Designing a minibinder for a DUF6616 family protein

The surface the binder covers is a helical patch on a DUF6616 family protein from an unclassified Methylobacterium, where nonpolar side chains lie among polar and charged ones. All structures and binding effects described here are predicted by computer, and none comes from an experiment.

The target, which may be one domain of the protein, is: MSHYLIELYTAKPAWLALSQDEREHFLSAIDSAMPLLSKAGVEPMTFGRVDPSQRHPASHSFYAVWRCRDEAALEALVSGIAQSGWHDHFDTINACGEGVGLIDHLSQLGDLA

The 63-residue starting binder is: MEDELTREVLEFVDRNGGDSAKLRAELERLSRAVREDDPFFGFILAILRSLLEAAEAEERARQ

A model of the two together, with the target as the first chain:
């Protein structure tokens, strides 16, 4: 069963203090690792800017959605992001876990104690 | 963009990704050779550990 990582994040002062060259270096390293992530079963699904004009918006600036083949791929992704220095530059919260279809999810919600 | 470490690891995985003994040896080699001043070091090693675990699991299933 696929696993998912949803990230919400906002740049920290440390990121804003980097030169454009330093930012490009960090971001290009992420881009260059994508083929290896794919071999490990990690798929980048989508990324975007949070639209603050919608109802119940997150306070964060950006979101990312990743699909992982299994739990090991999810662990590799989460651990790799933590080791990359990402959290020194972006204040991030994660939601992650095993995905289910809508019908099964509605049962999860209905069965809450 | 090209990262020399990433390219080498990708080529190795293309050739050896199903062989847990080779993956373990490469992970150990890189852990000794790559220095903390590489901002991507931990990322690459975490991915290799995941591939190693998958190869080990598959080999146990074949036993």
């Amino acid at each position: 069963m696929s696993h998912y990582l949803i990230e919400l994040y906002t740049a920290k002062p440390a990121w804003l203090a980097l030169s454009q060259d330093e930012r490009e270096h960090f971001l290009s390293a992420i881009d260059s690792a994508m083929p290896l992530l794919s071999k490990a079963g990690v798929e980048p699904m989508t990324f975007g800017r949070v639209d603050p004009s919608q109802r119940h918006p997150a306070s964060h600036s950006f979101y990312a959605v990743w699909r992982c083949r299994d739990e090991a791929a999810l662990e590799a992704l989460v651990s790799g992001i933590a080791q990359s220095g990402w959290h020194d530059h972006f204040d991030t919260i994660n939601a992650c876990g095993e995905g289910v279809g809508l019908i099964d999810h509605l049962s999860q919600l209905g069965d809450l104690a | 963009m090209e990262d020399e470490l990433t390219r080498e690891v990708l080529e190795f995985v293309d050739r050896n990704g199903g062989d847990s003994a080779k993956l373990r040896a490469e992970l150990e080699r890189l852990s000794r050779a790559v220095r903390e001043d590489d901002p991507f070091f931990g990322f690459i090693l975490a991915i290799l550990r995941s591939l190693l675990e998958a190869a080990e699991a598959e080999e146990r299933a074949r036993q």

Substitutions are always in the binder. Each mutant is built from the baseline, the best design so far, and compared with it. The first baseline is the starting binder, which has no reliably predicted position on the target.

What does valine in place of Leu10 do? Predicted binding is about the same. The substitution shortens a nonpolar side chain in the first helix, but neither version settles on the target, so there are no contacts to compare.

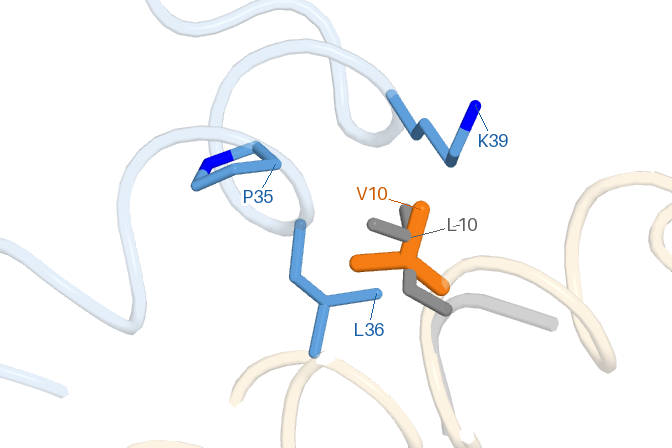
Valine in place of Leu10 near target Pro35, Leu36 and Lys39, with the old side chain gray, the new one orange and target residues blue. Dashes in these pictures mark polar contacts in a single prediction; the text goes by what most predictions agree on, which may be fewer bonds.

How does the binder fare with arginine in place of Thr6 and alanine in place of Leu51? It is predicted to bind worse. The first helix gains a long, charged side chain and the third loses nonpolar bulk. Without a dependable model of the complex, the cause is unclear and neither substitution can be singled out.

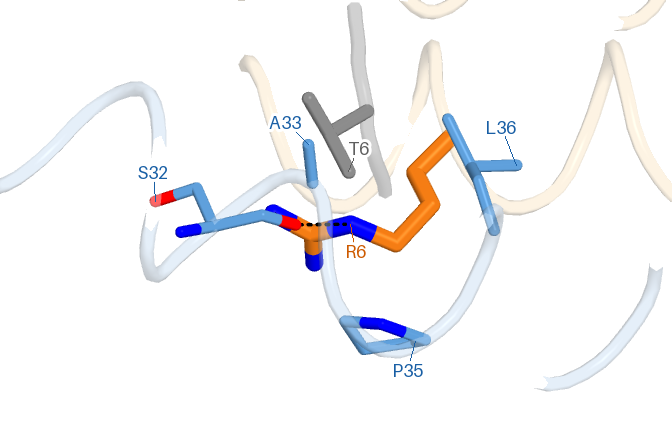
Arginine in place of Thr6, with target Ser32, Ala33, Pro35 and Leu36.

What about asparagine in place of Asp3, together with glutamate in place of Gly42? The prediction hardly moves. A negative charge leaves the first helix and another appears in the third, while the binder's placement stays uncertain.

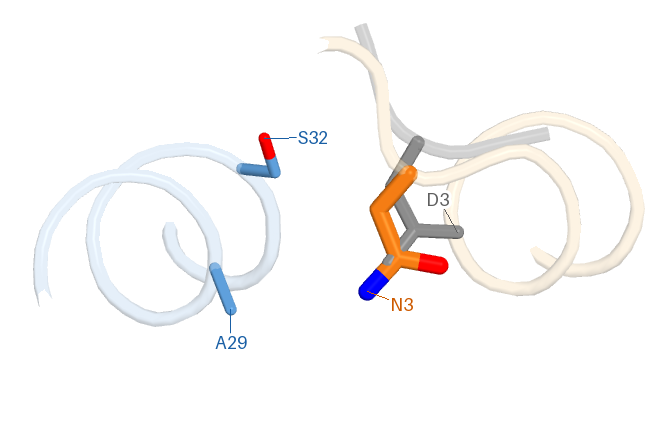
Asparagine in place of Asp3, with target Ala29 and Ser32.

Does valine in place of Met1 matter? It brings no appreciable predicted gain or loss. This residue lies at the tip of the chain, ahead of the first helix, and neither side chain has an identifiable partner on the target.

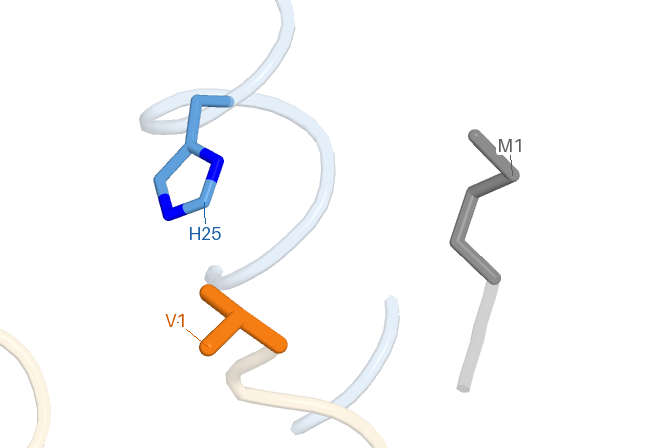
Valine in place of Met1 near target His25, with the old binder superimposed on the new pose.

What follows from histidine in place of Gly42? Predicted binding stays level. The mutant does take up a defined position, with the new ring in its third helix resting against target Gln83. A plausible contact is not necessarily an improvement, and the baseline stays.

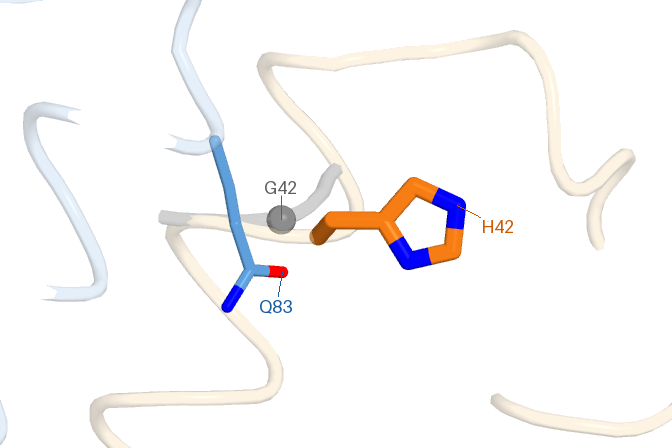
Histidine in place of Gly42, with target Gln83.

Suppose the binder has isoleucine in place of Val9 and arginine in place of Lys22? It is predicted to bind about as before. These conservative substitutions keep a branched nonpolar residue in the first helix and a positive charge in the second, and the complex remains ill defined.

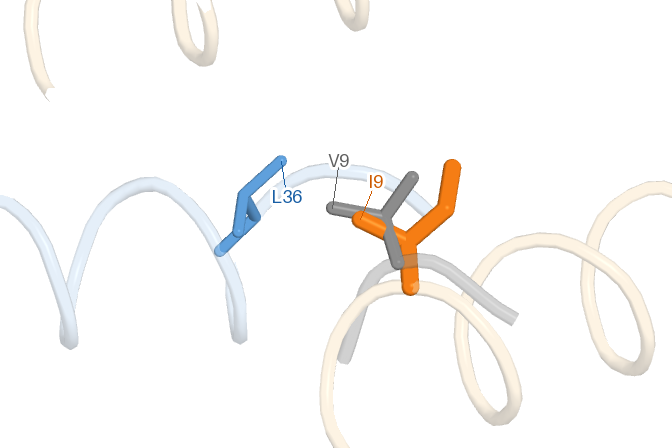
Isoleucine in place of Val9, with target Leu36.

What is the effect of glutamate in place of Asp3? The predicted result is again neutral. The acidic side chain grows by one carbon, but no trustworthy contact emerges.

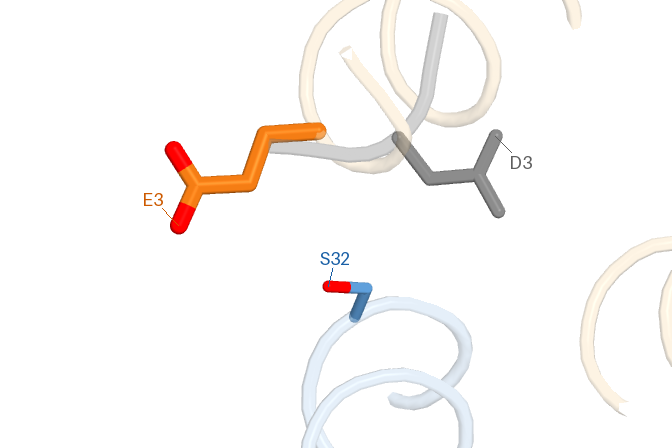
Glutamate in place of Asp3, with target Ser32.

How does asparagine in place of Phe43 compare? It gives a predicted loss. A small polar amide replaces a large aromatic ring in the third helix. Losing nonpolar surface may be the cause, though neither binder is placed firmly enough to show it.

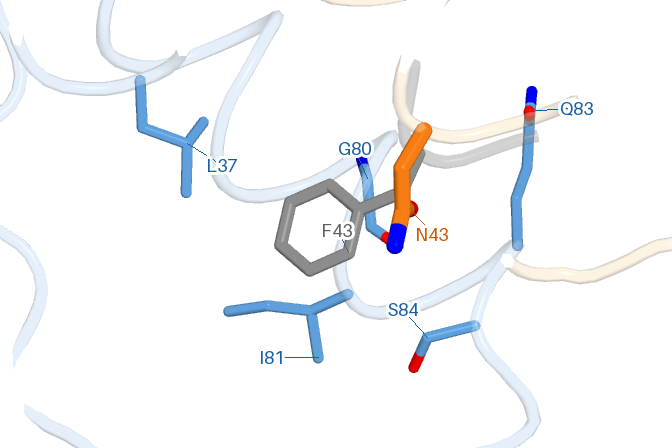
Asparagine in place of Phe43, with target Leu37, Gly80, Ile81, Gln83 and Ser84.

And valine in place of Ile47? Predicted binding is essentially unchanged. Removing one carbon keeps this third-helix position branched and nonpolar, and leaves the binder's location unresolved.

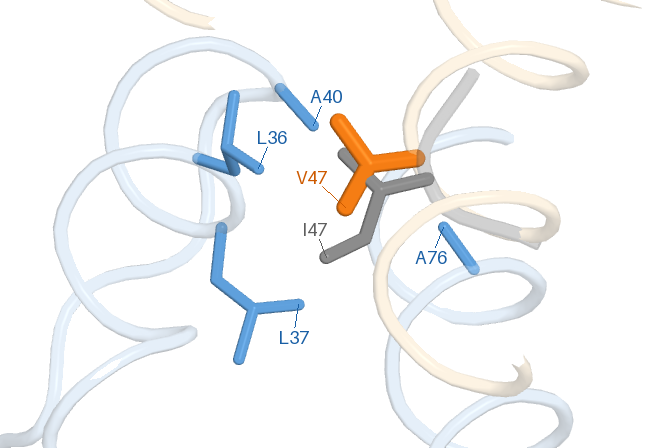
Valine in place of Ile47, with target Leu36, Leu37, Ala40 and Ala76.

What if leucine in place of Phe43 accompanies valine in place of Ile47? The pair is predicted to bind about as well as the baseline. The model does now show an interface: binder Leu43 nestles among target Ala33, Leu36, Leu37 and Gly80, while binder Val47 meets target Leu36 and Ala40. Nonpolar side chains suit these partners, yet the fit brings no advantage and is not kept.

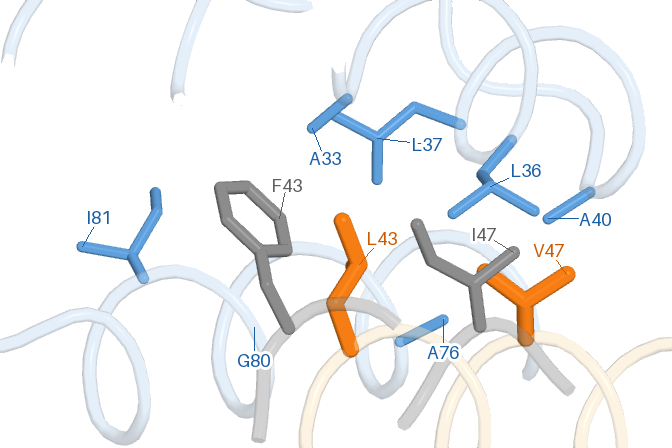
Leucine in place of Phe43 and valine in place of Ile47, with target residues including Ala33, Leu36, Leu37, Ala40 and Gly80.

What comes of asparagine in place of Gly42 with glycine in place of Ala46? There is little predicted difference. The third helix gains a polar side chain and loses a methyl group one turn later, and still finds no clear seat. The starting binder remains the baseline.

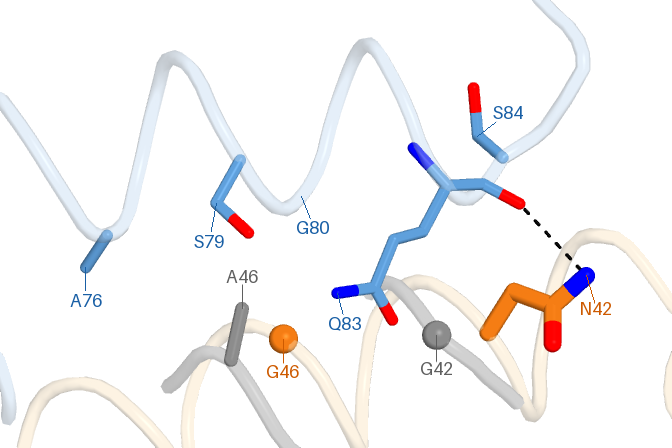
Asparagine in place of Gly42 and glycine in place of Ala46, with target Ala76, Ser79, Gly80, Gln83 and Ser84.

How does methionine in place of Phe43 combine with glycine in place of Ala46? The result is a large predicted gain. Where placement was uncertain, binder Met43 now lies against target Ile30, Ala33, Gly80 and Ser84, and the backbone of binder Gly46 forms a hydrogen bond with target Ser79.

Flexible methionine may fit between the target's helices more easily than a rigid ring, while glycine may let the backbone come close. Gly46 brought no gain alongside Asn42, and Met43 is never tested alone, so the credit belongs to the pair. Both carry forward in the new baseline.

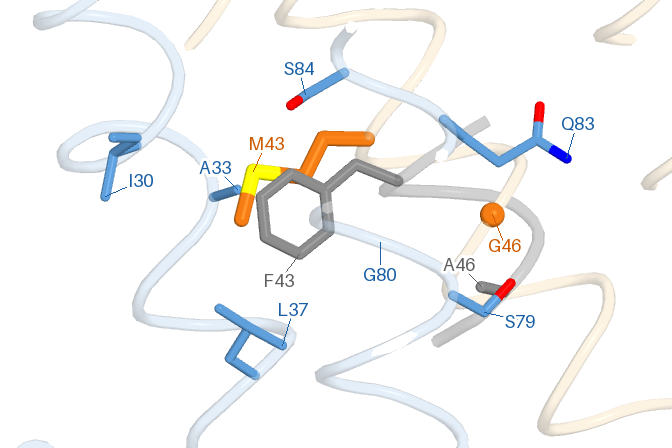
Methionine in place of Phe43 and glycine in place of Ala46, with target residues including Ile30, Ala33, Ser79, Gly80 and Ser84.

What happens with tryptophan in place of Glu36? This mutant is predicted to bind worse. The glutamate, in a binder loop, only grazes target Gln83, and the tryptophan finds no lasting partner. The hydrogen bond from binder Arg49 to target Gln83 also disappears. Perhaps the glutamate helps organize this polar edge in a way the bulky ring cannot.

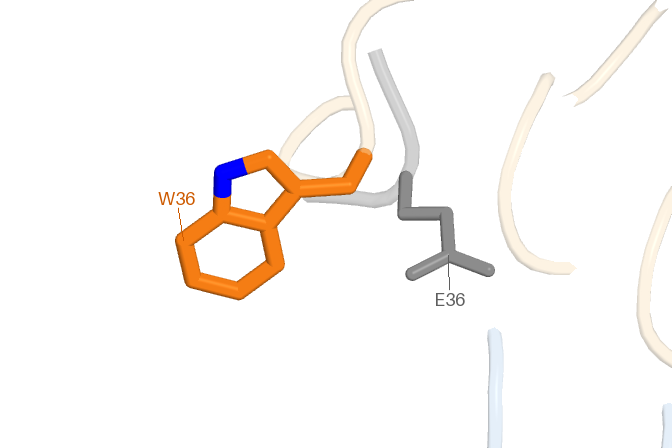
Tryptophan in place of Glu36, with no target residue near enough to be drawn.

Where does glutamine in place of Gly46 lead? It leads to a predicted loss. Glutamine touches target Ser79, but the backbone hydrogen bond is gone. Binder Pro39 gains contact with target Ser84, and binder Leu51 with target Ala40. Meanwhile binder Glu2 and Thr6 lose their hydrogen bonds to target Ser32, and Thr6 leaves target Pro35. Such scattered changes suggest that the longer side chain shifts the whole binder. Gly46 stays.

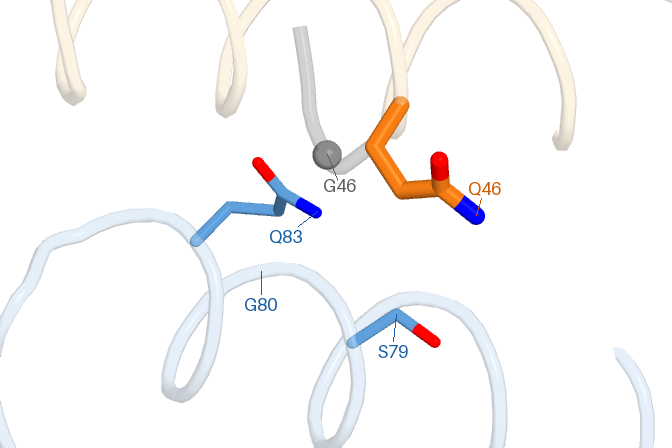
Glutamine in place of Gly46, with target Ser79, Gly80 and Gln83.

What do leucine in place of Ile47 and glutamine in place of Arg49 do together? The mutant is predicted to bind far worse. In the baseline, Ile47 sits against target Leu36 and Leu37, and Arg49 hydrogen-bonds to target Gln83. With both replaced, the binder can no longer be placed reliably. Altered branching at 47, shorter reach and lost charge at 49, or both could be responsible.

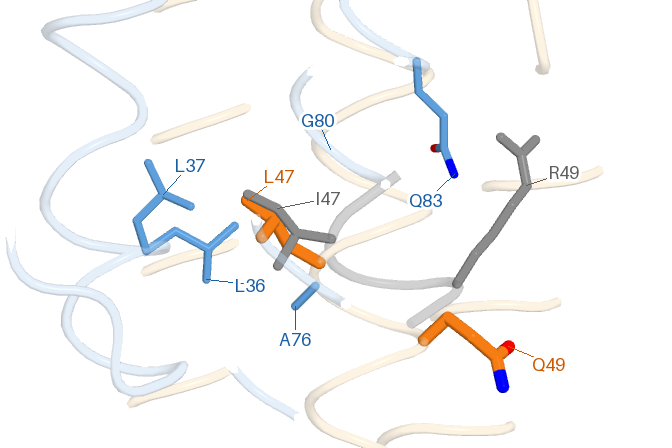
Leucine in place of Ile47 and glutamine in place of Arg49, with target Leu36, Leu37, Ala76, Gly80 and Gln83.

What does valine in place of Leu10 do in the present baseline? It is predicted to bind far better and is kept. Valine touches the same target residues as leucine: Pro35, Leu36 and Lys39. Elsewhere, binder Asp14 comes against target Lys39, while binder Pro39 leaves target Ala29.

The shorter side chain may let the first helix settle more snugly, though these contacts do not fully explain so large a gain. The same substitution was neutral in the starting binder, which suggests that it helps only once the third helix is anchored.

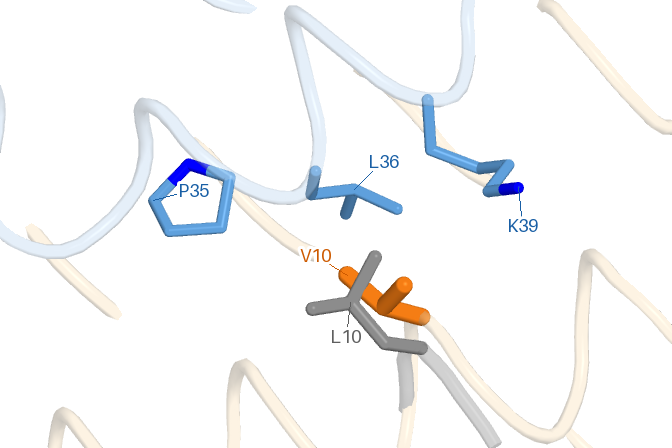
Valine in place of Leu10, with target Pro35, Leu36 and Lys39.

The best design overall therefore carries Val10, Met43 and Gly46. It is predicted to bind far better than the starting binder, with a confidently modelled interface.

Its sequence is: MEDELTREVVEFVDRNGGDSAKLRAELERLSRAVREDDPFFGMILGILRSLLEAAEAEERARQ

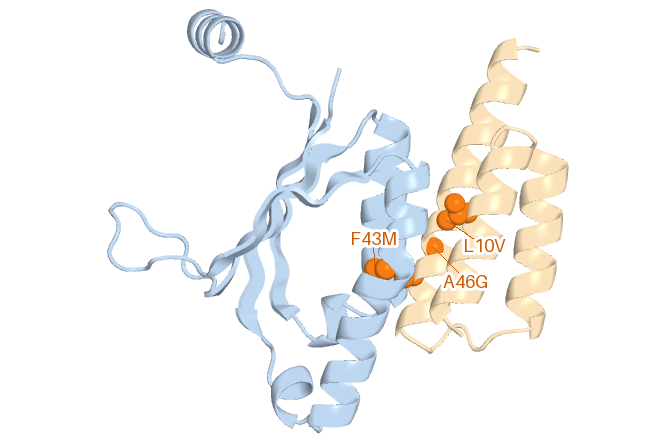
The whole final complex, with the target pale blue, the binder pale orange and the side chains that differ from the start as orange spheres.

The predictions favor a nonpolar center supplied by the binder's third helix. Flexible Met43 reaches target Ile30, Ala33, Gly80, Ile81 and Ser84, while branched Ile44 and Ile47 together cover target Ala33, Leu36 and Leu37. Binder Pro39 meets target His25 and Phe26, and aromatic Phe40 lies over target Ala29, Ser32 and Ala33. Glycine suits binder position 46, where the backbone bonds to target Ser79. In the first helix, compact valines at 9, 10 and 13 cover target Pro35, Leu36 and Lys39 between them.

Around this center, the modelled interface uses polar partners, most of them not tested individually. Binder Glu2 and Thr6 hydrogen-bond to target Ser32, binder Asp38 to target His25, binder Arg49 to target Gln83, and binder Ser50 to the backbone of target Glu75 and Ala76. Binder Asp14 forms a salt bridge with target Lys39.

The predictions argue against asparagine at binder position 43, glutamine at 46 and tryptophan at 36, and against the pairs Arg6 with Ala51 and Leu47 with Gln49. They also favor valine over leucine at 10 once the rest of the interface is in place.